# An antibody Fv against the bacterial ribosomal protein uL24

The surface this binder covers on uL24, a protein of the large ribosomal subunit in bacteria, is a patch of short strands and loops, where lysines and arginines sit among small polar residues and a few hydrophobic side chains.

Target sequence: MPRFIRTKNVNEHAVKTKVKRGDEVVVLAGKEKGRRGKVVSVDSKTMKCIVEGLNEYKKHVKSQPGGQPGGIITIAMPIHLSNVMVIDKTTGKPTRVGRRWVNDRWLRYAKVSDQLIDSE

Starting Fv: VH: EVQLQQSGAELARPGASVKLSCKASGYTFTDSYMQWVKQRPGQGLEWIGAITPGNGKTRYIQNFKGKATLTADKSSSTAYMQLSSLASEDSAVYYCARFVLLDGGGVIDYWGQGTSVTVSS VL: DIVMTQSPASLSMAIGEKVTIRCITSTDILQFLNWYQQKPGEPPKLLISELNKLQPGVPSRFSSSGYGTDFVFTIENMLSEDVADYYCLQLFSDPDTFGGGTKLEIK

Here is the predicted structure of the unmutated complex.
Amino acid sequence: MPRFIRTKNVNEHAVKTKVKRGDEVVVLAGKEKGRRGKVVSVDSKTMKCIVEGLNEYKKHVKSQPGGQPGGIITIAMPIHLSNVMVIDKTTGKPTRVGRRWVNDRWLRYAKVSDQLIDSE
Amino acid sequence: EVQLQQSGAELARPGASVKLSCKASGYTFTDSYMQWVKQRPGQGLEWIGAITPGNGKTRYIQNFKGKATLTADKSSSTAYMQLSSLASEDSAVYYCARFVLLDGGGVIDYWGQGTSVTVSS
Amino acid sequence: DIVMTQSPASLSMAIGEKVTIRCITSTDILQFLNWYQQKPGEPPKLLISELNKLQPGVPSRFSSSGYGTDFVFTIENMLSEDVADYYCLQLFSDPDTFGGGTKLEIK
């Protein structure tokens, strides 16, 4: 009996962005252009990511009576995924990301080196 | 200390093949990749391609596809380049060089001493 | 392929003069550019990596600047030991490509 893999499972992988938490990226445009950092989070609805140490600014938070003490906090602003590129750890180069069917699942690979990014 | 020791000079006739070697020491061979560069007498540097020793994956500049074949032997920490169908334009010095990813980006930091290949009729 | 246009092809300078070598790229490579020195009979030696990061043992009279498509390599106060060929190399995309080189000589 032939084994059928539903396209619905593939579509669930397609909802995930090509950039994931933990990836090293370089910024392609804007004030952070050329800087590198590790992706902290990805928002697939807005297609934006937070990159550790990048696009940060200081914000003063006032003390409130009976509340928490005021101070200066650091706020990281999201960067659109079209403005970042994953760094291939093997070549150190910015790379486009493809997907490859391996062991019954889609895994990401670096197009520059043709090497898997995801484990397995 | 990192060292890349290349094989000795080659003298070959047109149409022959040669296989150059590059023995790495002083680092973990599979933690980076090995590049190969050509330099004809009195001319500049030309990137040929690279091999990832851990999995044997290769990348070539278009002009060297079919001309150069890169391999690596993990057990001996040695990278190889075979040049086929040799012609006079293949006469050059060939370097192997190590790529590493450092803080602040990737670099090609250590180079072998070069291997001279002379193709004569 | 990213074309690296390096100028001048040769340069004669007196000791103590400022050396300027330019590297223009056919596309934006951000900061992914390195500078190499090659003395006769020797392999290339890395001098400066991205964003003017001098390699250990490289004198501070060496520097680079530039970003994107236009890069400049500078030697302040040239010395006789600086006679060599100099190359830029982009590491932004495959294939890696070198500039055509600059032969630096004593006047």
């Amino acid at each position: 009996m032939p084994r059928f893999i539903r396209t619905k499972n593939v579509n669930e992988h397609a909802v995930k962005t090509k950039v994931k938490r933990g990836d090293e990226v370089v910024v392609l445009a804007g004030k952070e252009k050329g800087r590198r950092g590790k992706v902290v989070s990805v928002d697939s609805k807005t297609m934006k990511c937070i990159v550790e140490g990048l696009n940060e600014y200081k914000k003063h938070v006032k003390s409130q009576p009976g509340g928490q003490p005021g101070g200066i906090i650091t706020i990281a602003m999201p960067i659109h995924l079209s403005n970042v590129m994953v760094i291939d750890k093997t070549t150190g180069k910015p790379t486009r990301v493809g997907r490859r069917w391996v062991n019954d699942r889609w895994l990401r690979y670096a197009k520059v080196s043709d090497q898997l990014i995801d484990s397995e | 200390e990192v060292q890349l020791q290349q094989s000795g000079a080659e003298l070959a006739r047109p149409g022959a093949s040669v296989k150059l070697s590059c023995k790495a020491s002083g680092y973990t061979f599979t933690d980076s990749y090995m590049q190969w560069v050509k330099q004809r007498p009195g001319q500049g540097l030309e990137w040929i391609g690279a091999i990832t020793p851990g999995n044997g994956k290769t990348r070539y500049i278009q002009n060297f596809k079919g001309k150069a074949t890169l391999t690596a032997d993990k057990s001996s920490s040695t990278a190889y380049m075979q040049l086929s169908s040799l012609a006079s334009e293949d006469s050059a010095v060939y370097y192997c060089a190590r790529f590493v990813l450092l803080d602040g980006g990737g670099v090609i930091d250590y180079w072998g001493q070069g291997t001279s290949v002379t193709v004569s009729s | 392929d990213i074309v690296m246009t390096q100028s001048p092809a040769s340069l004669s300078m007196a000791i103590g003069e400022k050396v300027t070598i330019r590297c223009i790229t056919s596309t934006d490579i951000l900061q992914f550019l390195n500078w190499y020195q090659q003395k006769p009979g020797e392999p290339p030696k890395l001098l400066i990596s991205e964003l003017n990061k001098l390699q250990p043992g490289v004198p501070s009279r060496f520097s680079s600047s530039g970003y994107g498509t236009d890069f400049v390599f500078t030697i302040e106060n040239m010395l006789s030991e600086d006679v060599a060929d100099y190359y830029c190399l982009q590491l932004f995309s495959d294939p890696d490509t070198f500039g055509g080189g600059t032969k630096l000589e004593i006047k």

Numbering is sequential along each chain, with no antibody scheme applied. All structures and effects here come from comparing computed models, and none is measured. Each variant is built on and compared with the best design so far, which I call the reference.

At the outset, the heavy chain lies against the target's K89 to T91 loop and its D114 and Q115. The light chain covers the target's V26, K33 to R36, K93 and P94.

## The threonine loop and its neighbours

Y to H at heavy-chain position 33, in CDR-H1, favorably shifts predicted binding. The tyrosine packs against the target's T90 and T91. The histidine keeps T90, while heavy-chain R59 picks up T91. A smaller polar ring may suit this loop, though the contacts alone hardly explain the gain. This variant becomes the reference.

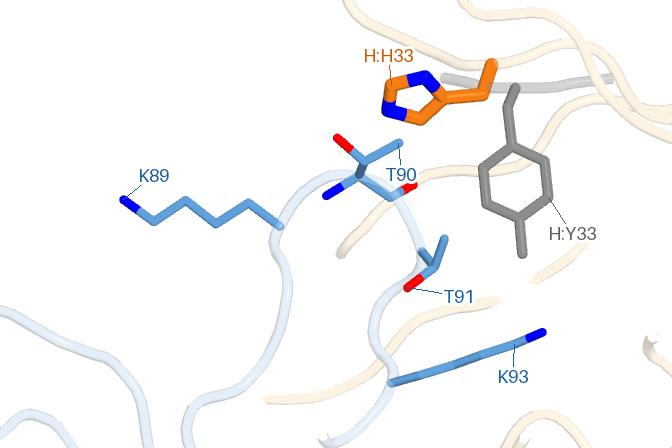
Y to H at heavy-chain position 33, with the old side chain gray, the new one orange, and the target's K89, T90, T91 and K93 blue. Here and below, any dashes link polar atoms that lie close in one sampled model; the text goes by what most predictions agree on, which may be fewer bonds.

Next come K to Y at heavy-chain position 57 and Q to S at light-chain position 31, and the modelled hold on the target tightens. The lysine hydrogen-bonds to the backbone of the target's D114 but sits near the like charge of its R100. The tyrosine instead lies against the target's T90, S113 and Q115. The serine keeps the glutamine's hydrogen bond to the backbone of the target's G34, and heavy-chain H33 gains one to the backbone of the target's K89. Relief of charge repulsion plausibly helps, but the swaps cannot be credited separately. Both are carried forward.

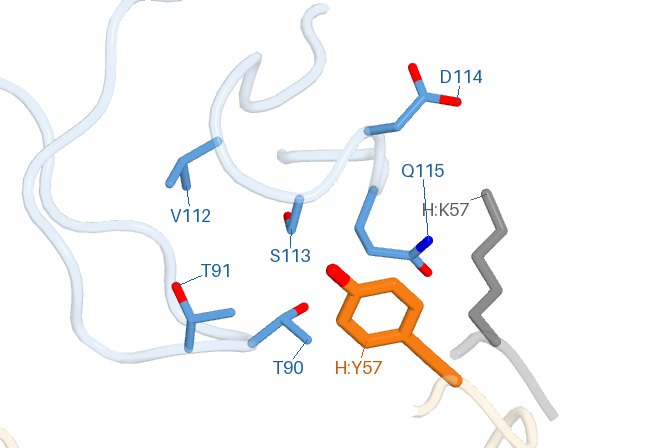
K to Y at heavy-chain position 57, with the target's T90, T91 and V112 to Q115.

## The hydrophobic patch and the central loop

The variant with L to V at light-chain position 30 and F to E at light-chain position 32 is expected to bind far more weakly than the reference. In CDR-L1, the leucine covers the target's V26, L28 and K33, and the phenylalanine its V26, R36, I87 and P94. The variant cannot be placed reliably on the target. Shortening one side chain and putting a charge against a largely nonpolar patch could each be costly. The reference stays.

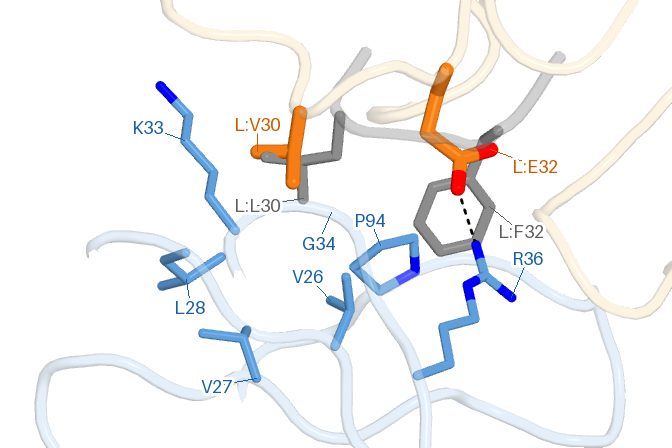
L to V at light-chain position 30 and F to E at 32, with the target's V26, L28, K33, R36 and P94.

With L to F at heavy-chain position 101 and F to R at light-chain position 92, the predicted association holds about steady. The leucine touches the target's K89, and the larger ring also reaches its E24, I87 and G92. The arginine rests on the target's P94 as the old phenylalanine does, presumably through its aliphatic stem. Heavy-chain H33 loses its bond to the target's K89 backbone. The extra packing brings no net gain, and neither swap is kept.

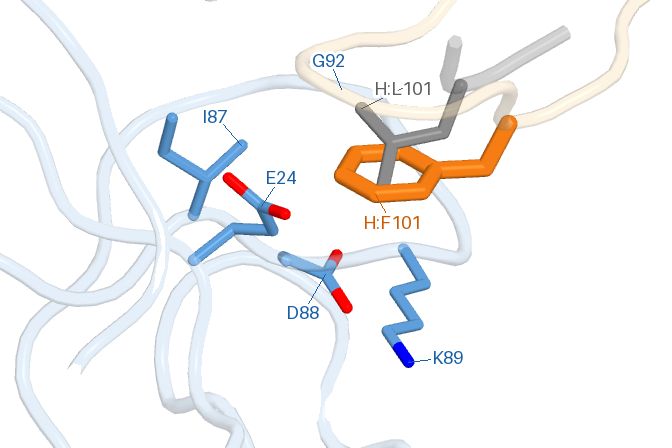
L to F at heavy-chain position 101, with the target's E24, I87, K89 and G92.

Swapping G to S at heavy-chain position 106 and F to M at light-chain position 32 spares predicted affinity. Where the glycine only grazes the target's R36, the serine hydrogen-bonds to it and to the target's G92 backbone. The methionine retains just P94 from the patch the phenylalanine covers. New polar contacts may offset lost packing, so methionine is not necessarily harmless alone. The reference is unchanged.

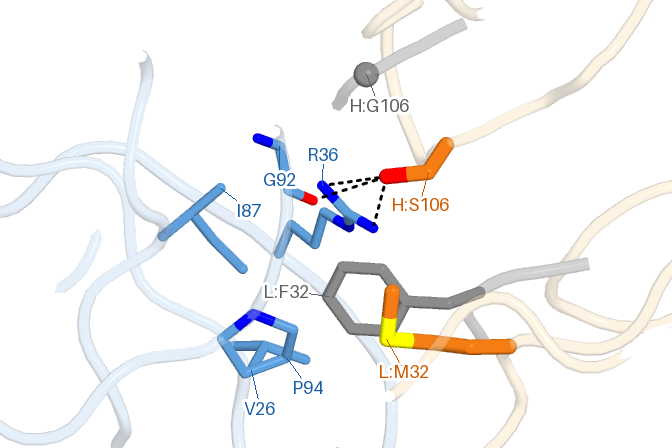
G to S at heavy-chain position 106 and F to M at light-chain position 32, with the target's V26, R36, I87, G92 and P94.

## Backbone contacts and the flanking loops

H to D at heavy-chain position 33, together with S to R at light-chain position 31, shifts predicted binding very unfavorably. In the reference, the histidine hydrogen-bonds to the target's backbone at K89 and T90, and the serine at G34. No dependable binding geometry emerges for the variant. Aspartate lacks the ring and, when charged, cannot donate a side-chain hydrogen bond, while arginine brings bulk and positive charge near the target's R35 and R36. Either could be responsible, and both are dropped.

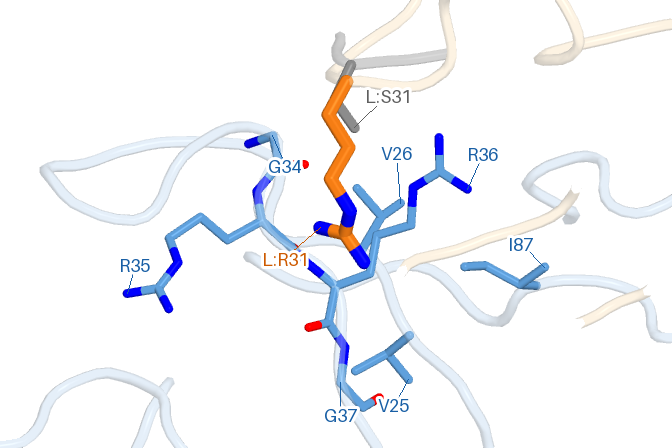
S to R at light-chain position 31, with the variant laid onto the earlier pose beside the target's V26 and G34 to G37.

The next variant has Y to L at heavy-chain position 57 and G to D at heavy-chain position 106, and its computed hold is much looser. The leucine keeps the target's T90 but gives up S113 and Q115, and heavy-chain H33 and N55 each lose a hydrogen bond. The aspartate forms a salt bridge with the target's R36 and touches its G92, yet this does not rescue the pair. Lost tyrosine packing or the cost of burying a charge may be to blame. The reference stays.

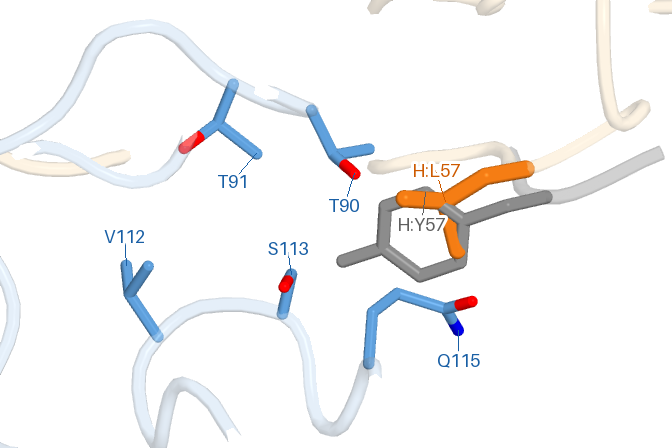
Y to L at heavy-chain position 57, with the target's T90, T91, V112, S113 and Q115.

The variant combining R to N at heavy-chain position 59 with F to Y at light-chain position 92 is predicted to bind far more weakly than the reference. The arginine packs against the target's T91, despite lying near its K93, whereas the asparagine makes no lasting contact. The tyrosine still sits on the target's P94. Heavy-chain Y57 also loses the target's T90 and Q115, so the arginine may help support its neighbours, although the added hydroxyl could contribute too. Neither swap is kept.

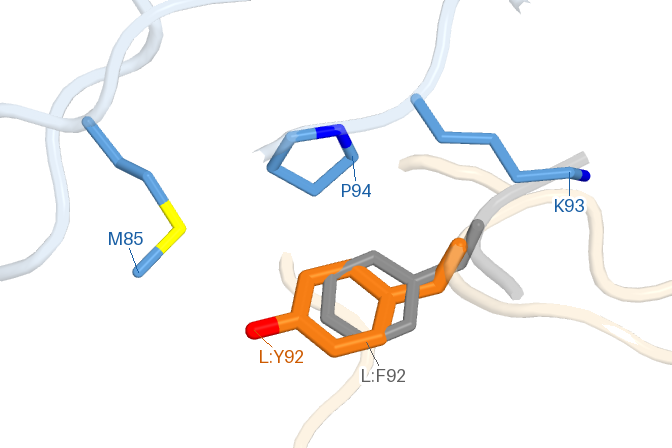
F to Y at light-chain position 92, with the target's M85, K93 and P94.

## The basic stretch from K33 to R36

With G to Y at heavy-chain position 104 and L to N at light-chain position 51, the modelled association deteriorates. The glycine, in CDR-H3, skims the target's E24, R36 and I87, while the tyrosine settles on its G34 and R35. The leucine's contact with that R35 disappears with asparagine. The ring may be a poor substitute for that contact, or the loop may need glycine's flexibility. The reference stays.

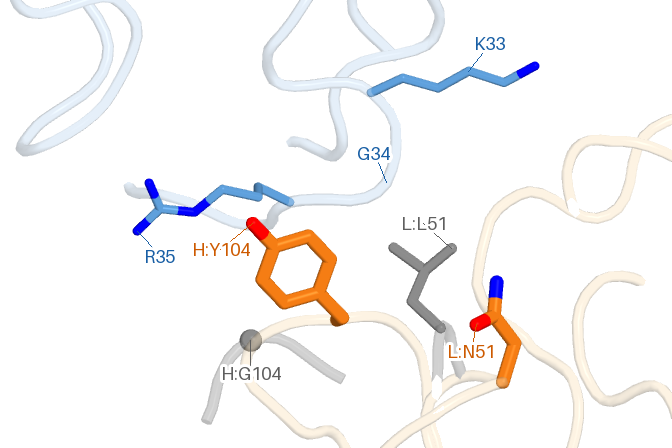
G to Y at heavy-chain position 104 and L to N at light-chain position 51, with the old binder laid onto the new pose beside the target's K33, G34 and R35.

Swapping R to I at heavy-chain position 59 and L to F at light-chain position 30 severely compromises predicted affinity. The arginine that touches the target's T91 and the leucine that covers its V26, L28 and K33 are both gone, and the model settles on no trustworthy pose. Each position has now appeared in two poor variants, which suggests a need for arginine's reach or leucine's shape, though neither was changed alone. Both swaps are dropped.

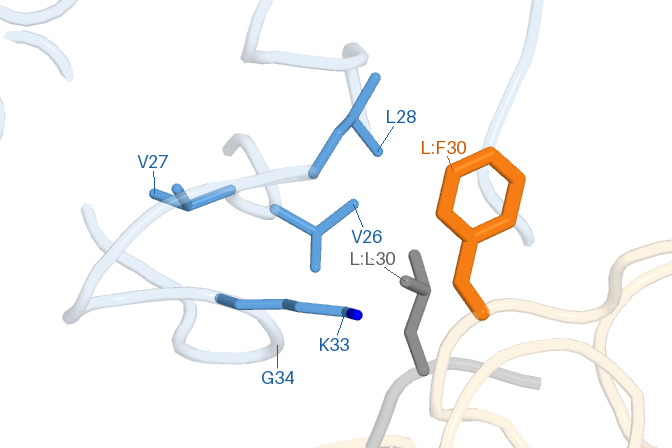
L to F at light-chain position 30, with the target's V26, V27, L28, K33 and G34.

## Charged and polar partners

D to E at light-chain position 28, paired with D to Y at light-chain position 94, moves predicted binding in a favorable direction. The glutamate preserves the salt bridge to the target's K33. The tyrosine, in CDR-L3, trades a salt bridge with the target's K93 for packing against that lysine and V112. Light-chain D96 still pairs with this lysine, so a ring along its stem may be more useful than a second acid. Heavy-chain H33 also resettles, gaining a main-chain hydrogen bond with the target's T90. The gain belongs to the pair, which becomes the reference.

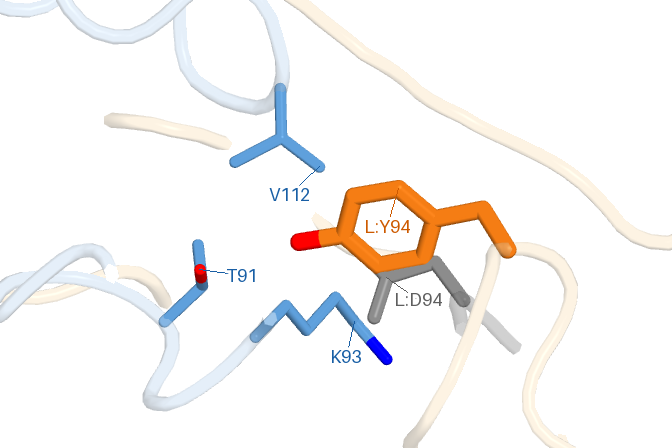
D to Y at light-chain position 94, with the target's T91, K93 and V112.

With E to D at light-chain position 50, the modelled hold is neither tighter nor looser. Both acids lie against the target's R36 and form a salt bridge with it, so either length apparently serves. The reference keeps glutamate.

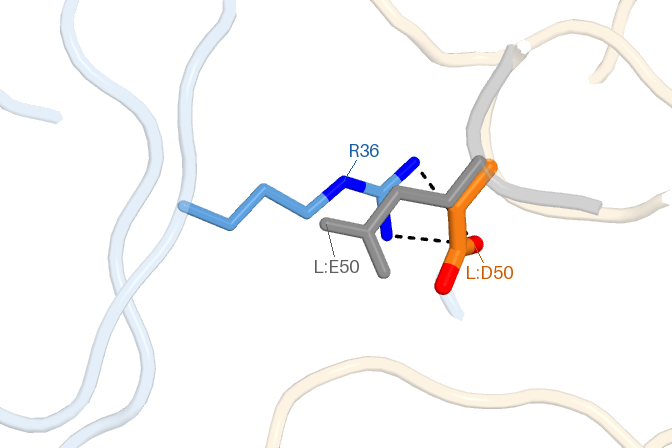
E to D at light-chain position 50, with the target's R36.

The variant with G to S at heavy-chain position 54 is expected to bind on par with the reference. The glycine in CDR-H2 just brushes the target's Q115, and the serine hydrogen-bonds to it. Such a bond at the rim probably does little more than replace one to water. It is not carried forward.

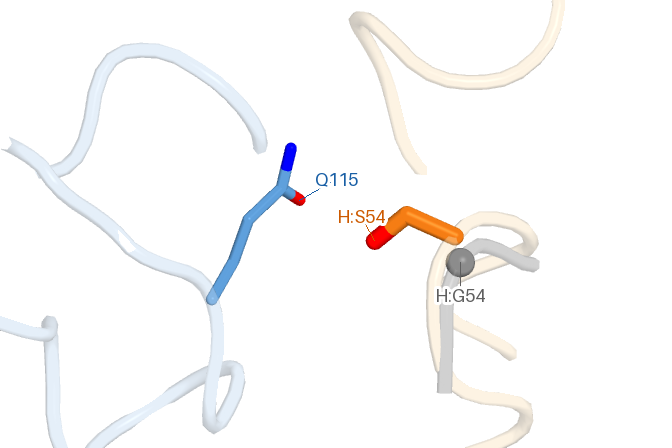
G to S at heavy-chain position 54, with the target's Q115.

With F to G at light-chain position 32 and E to S at light-chain position 50, the predicted association deteriorates sharply. The phenylalanine spans the target's V26, R36, I87, K93 and P94, and the glutamate pairs with that same R36. Neither replacement keeps a steady contact. The binder shifts, bringing heavy-chain L101 onto the target's T90 to G92 and breaking the main-chain bond made by heavy-chain H33. Together the ring and the acid seem to fix the binder's orientation. The reference stays.

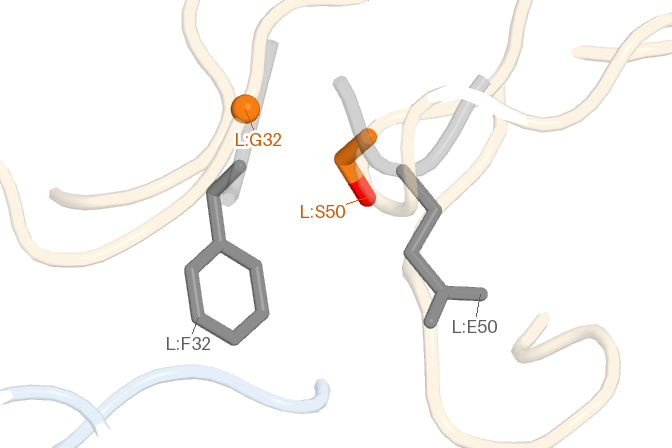
F to G at light-chain position 32 and E to S at 50, with the old binder laid onto the new pose and no target residue near enough to draw.

## The rim and the backbone of K93

Swapping D to Y at heavy-chain position 31 and G to P at heavy-chain position 54 leaves predicted affinity about where it is. Aspartate and tyrosine alike scarcely reach the target's T90, while the proline adds packing against its Q115. As with the serine at 54, closer contact at this edge seems to matter little. Neither swap is kept.

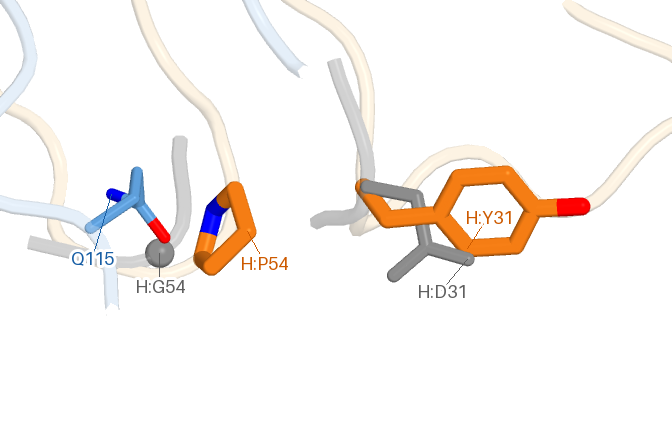
D to Y at heavy-chain position 31 and G to P at 54, with the target's Q115.

L to T at light-chain position 91 shifts predicted binding unfavorably. Both residues hydrogen-bond to the target's K93 through their own backbone, so the local contact does not explain the loss. The binder does move: heavy-chain H33 loses its main-chain bond with the target's T90, and heavy-chain T52 slips off the target's Q115. The leucine may help position the surrounding loops, and the reference keeps it.

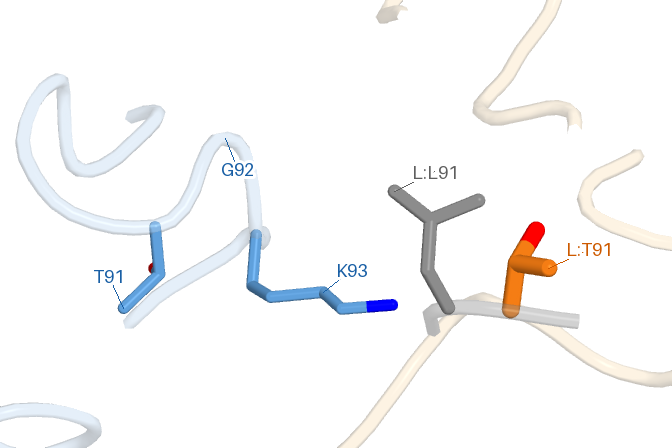
L to T at light-chain position 91, with the target's T91, G92 and K93.

## What this surface wants

The best design carries heavy-chain H33 and Y57 with light-chain E28, S31 and Y94. It is predicted to bind far better than the starting Fv, and its interface is modelled with confidence.

Final Fv: VH: EVQLQQSGAELARPGASVKLSCKASGYTFTDSHMQWVKQRPGQGLEWIGAITPGNGYTRYIQNFKGKATLTADKSSSTAYMQLSSLASEDSAVYYCARFVLLDGGGVIDYWGQGTSVTVSS VL: DIVMTQSPASLSMAIGEKVTIRCITSTEILSFLNWYQQKPGEPPKLLISELNKLQPGVPSRFSSSGYGTDFVFTIENMLSEDVADYYCLQLFSYPDTFGGGTKLEIK

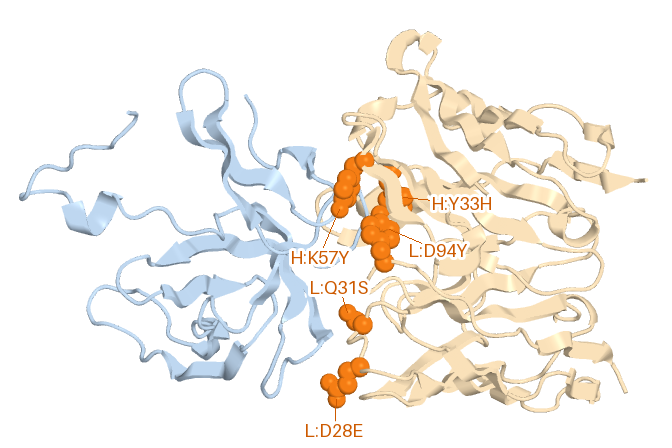
The whole final complex, with the target pale blue, the binder pale orange and the side chains that differ from the start as orange spheres.

On the light chain, the predictions favor acids at 28, 50 and 96, facing the target's K33, R36 and K93, with either acid serving at 50. They favor nonpolar bulk beside those charges: leucine at 30 over the target's V26, phenylalanine at 32 across its V26, I87 and P94, and tyrosine at 94 along its K93 and V112. A small polar residue at light-chain 31 suits the target's G34 backbone, and leucine is preferred to threonine at light-chain 91.

On the heavy chain, they favor histidine at 33 against the target's T90 and T91, and tyrosine at 57 by its S113. Heavy-chain F99 and L101 cover the target's K89 to G92 loop, with heavy-chain D103 pairing with that lysine. Heavy-chain R59 looks worth keeping, although it is not among the final design's main contacts.

Most swaps came in pairs, so the cautions are tentative. The predictions argue against a tiny or acidic residue at light-chain 32, resizing light-chain L30, arginine at light-chain 31, and aspartate at heavy-chain 33 or 106, however basic the surface. Added contacts from heavy-chain 54 to the target's Q115 bring no predicted gain, so the better prospect is to keep the central packing and salt bridges together.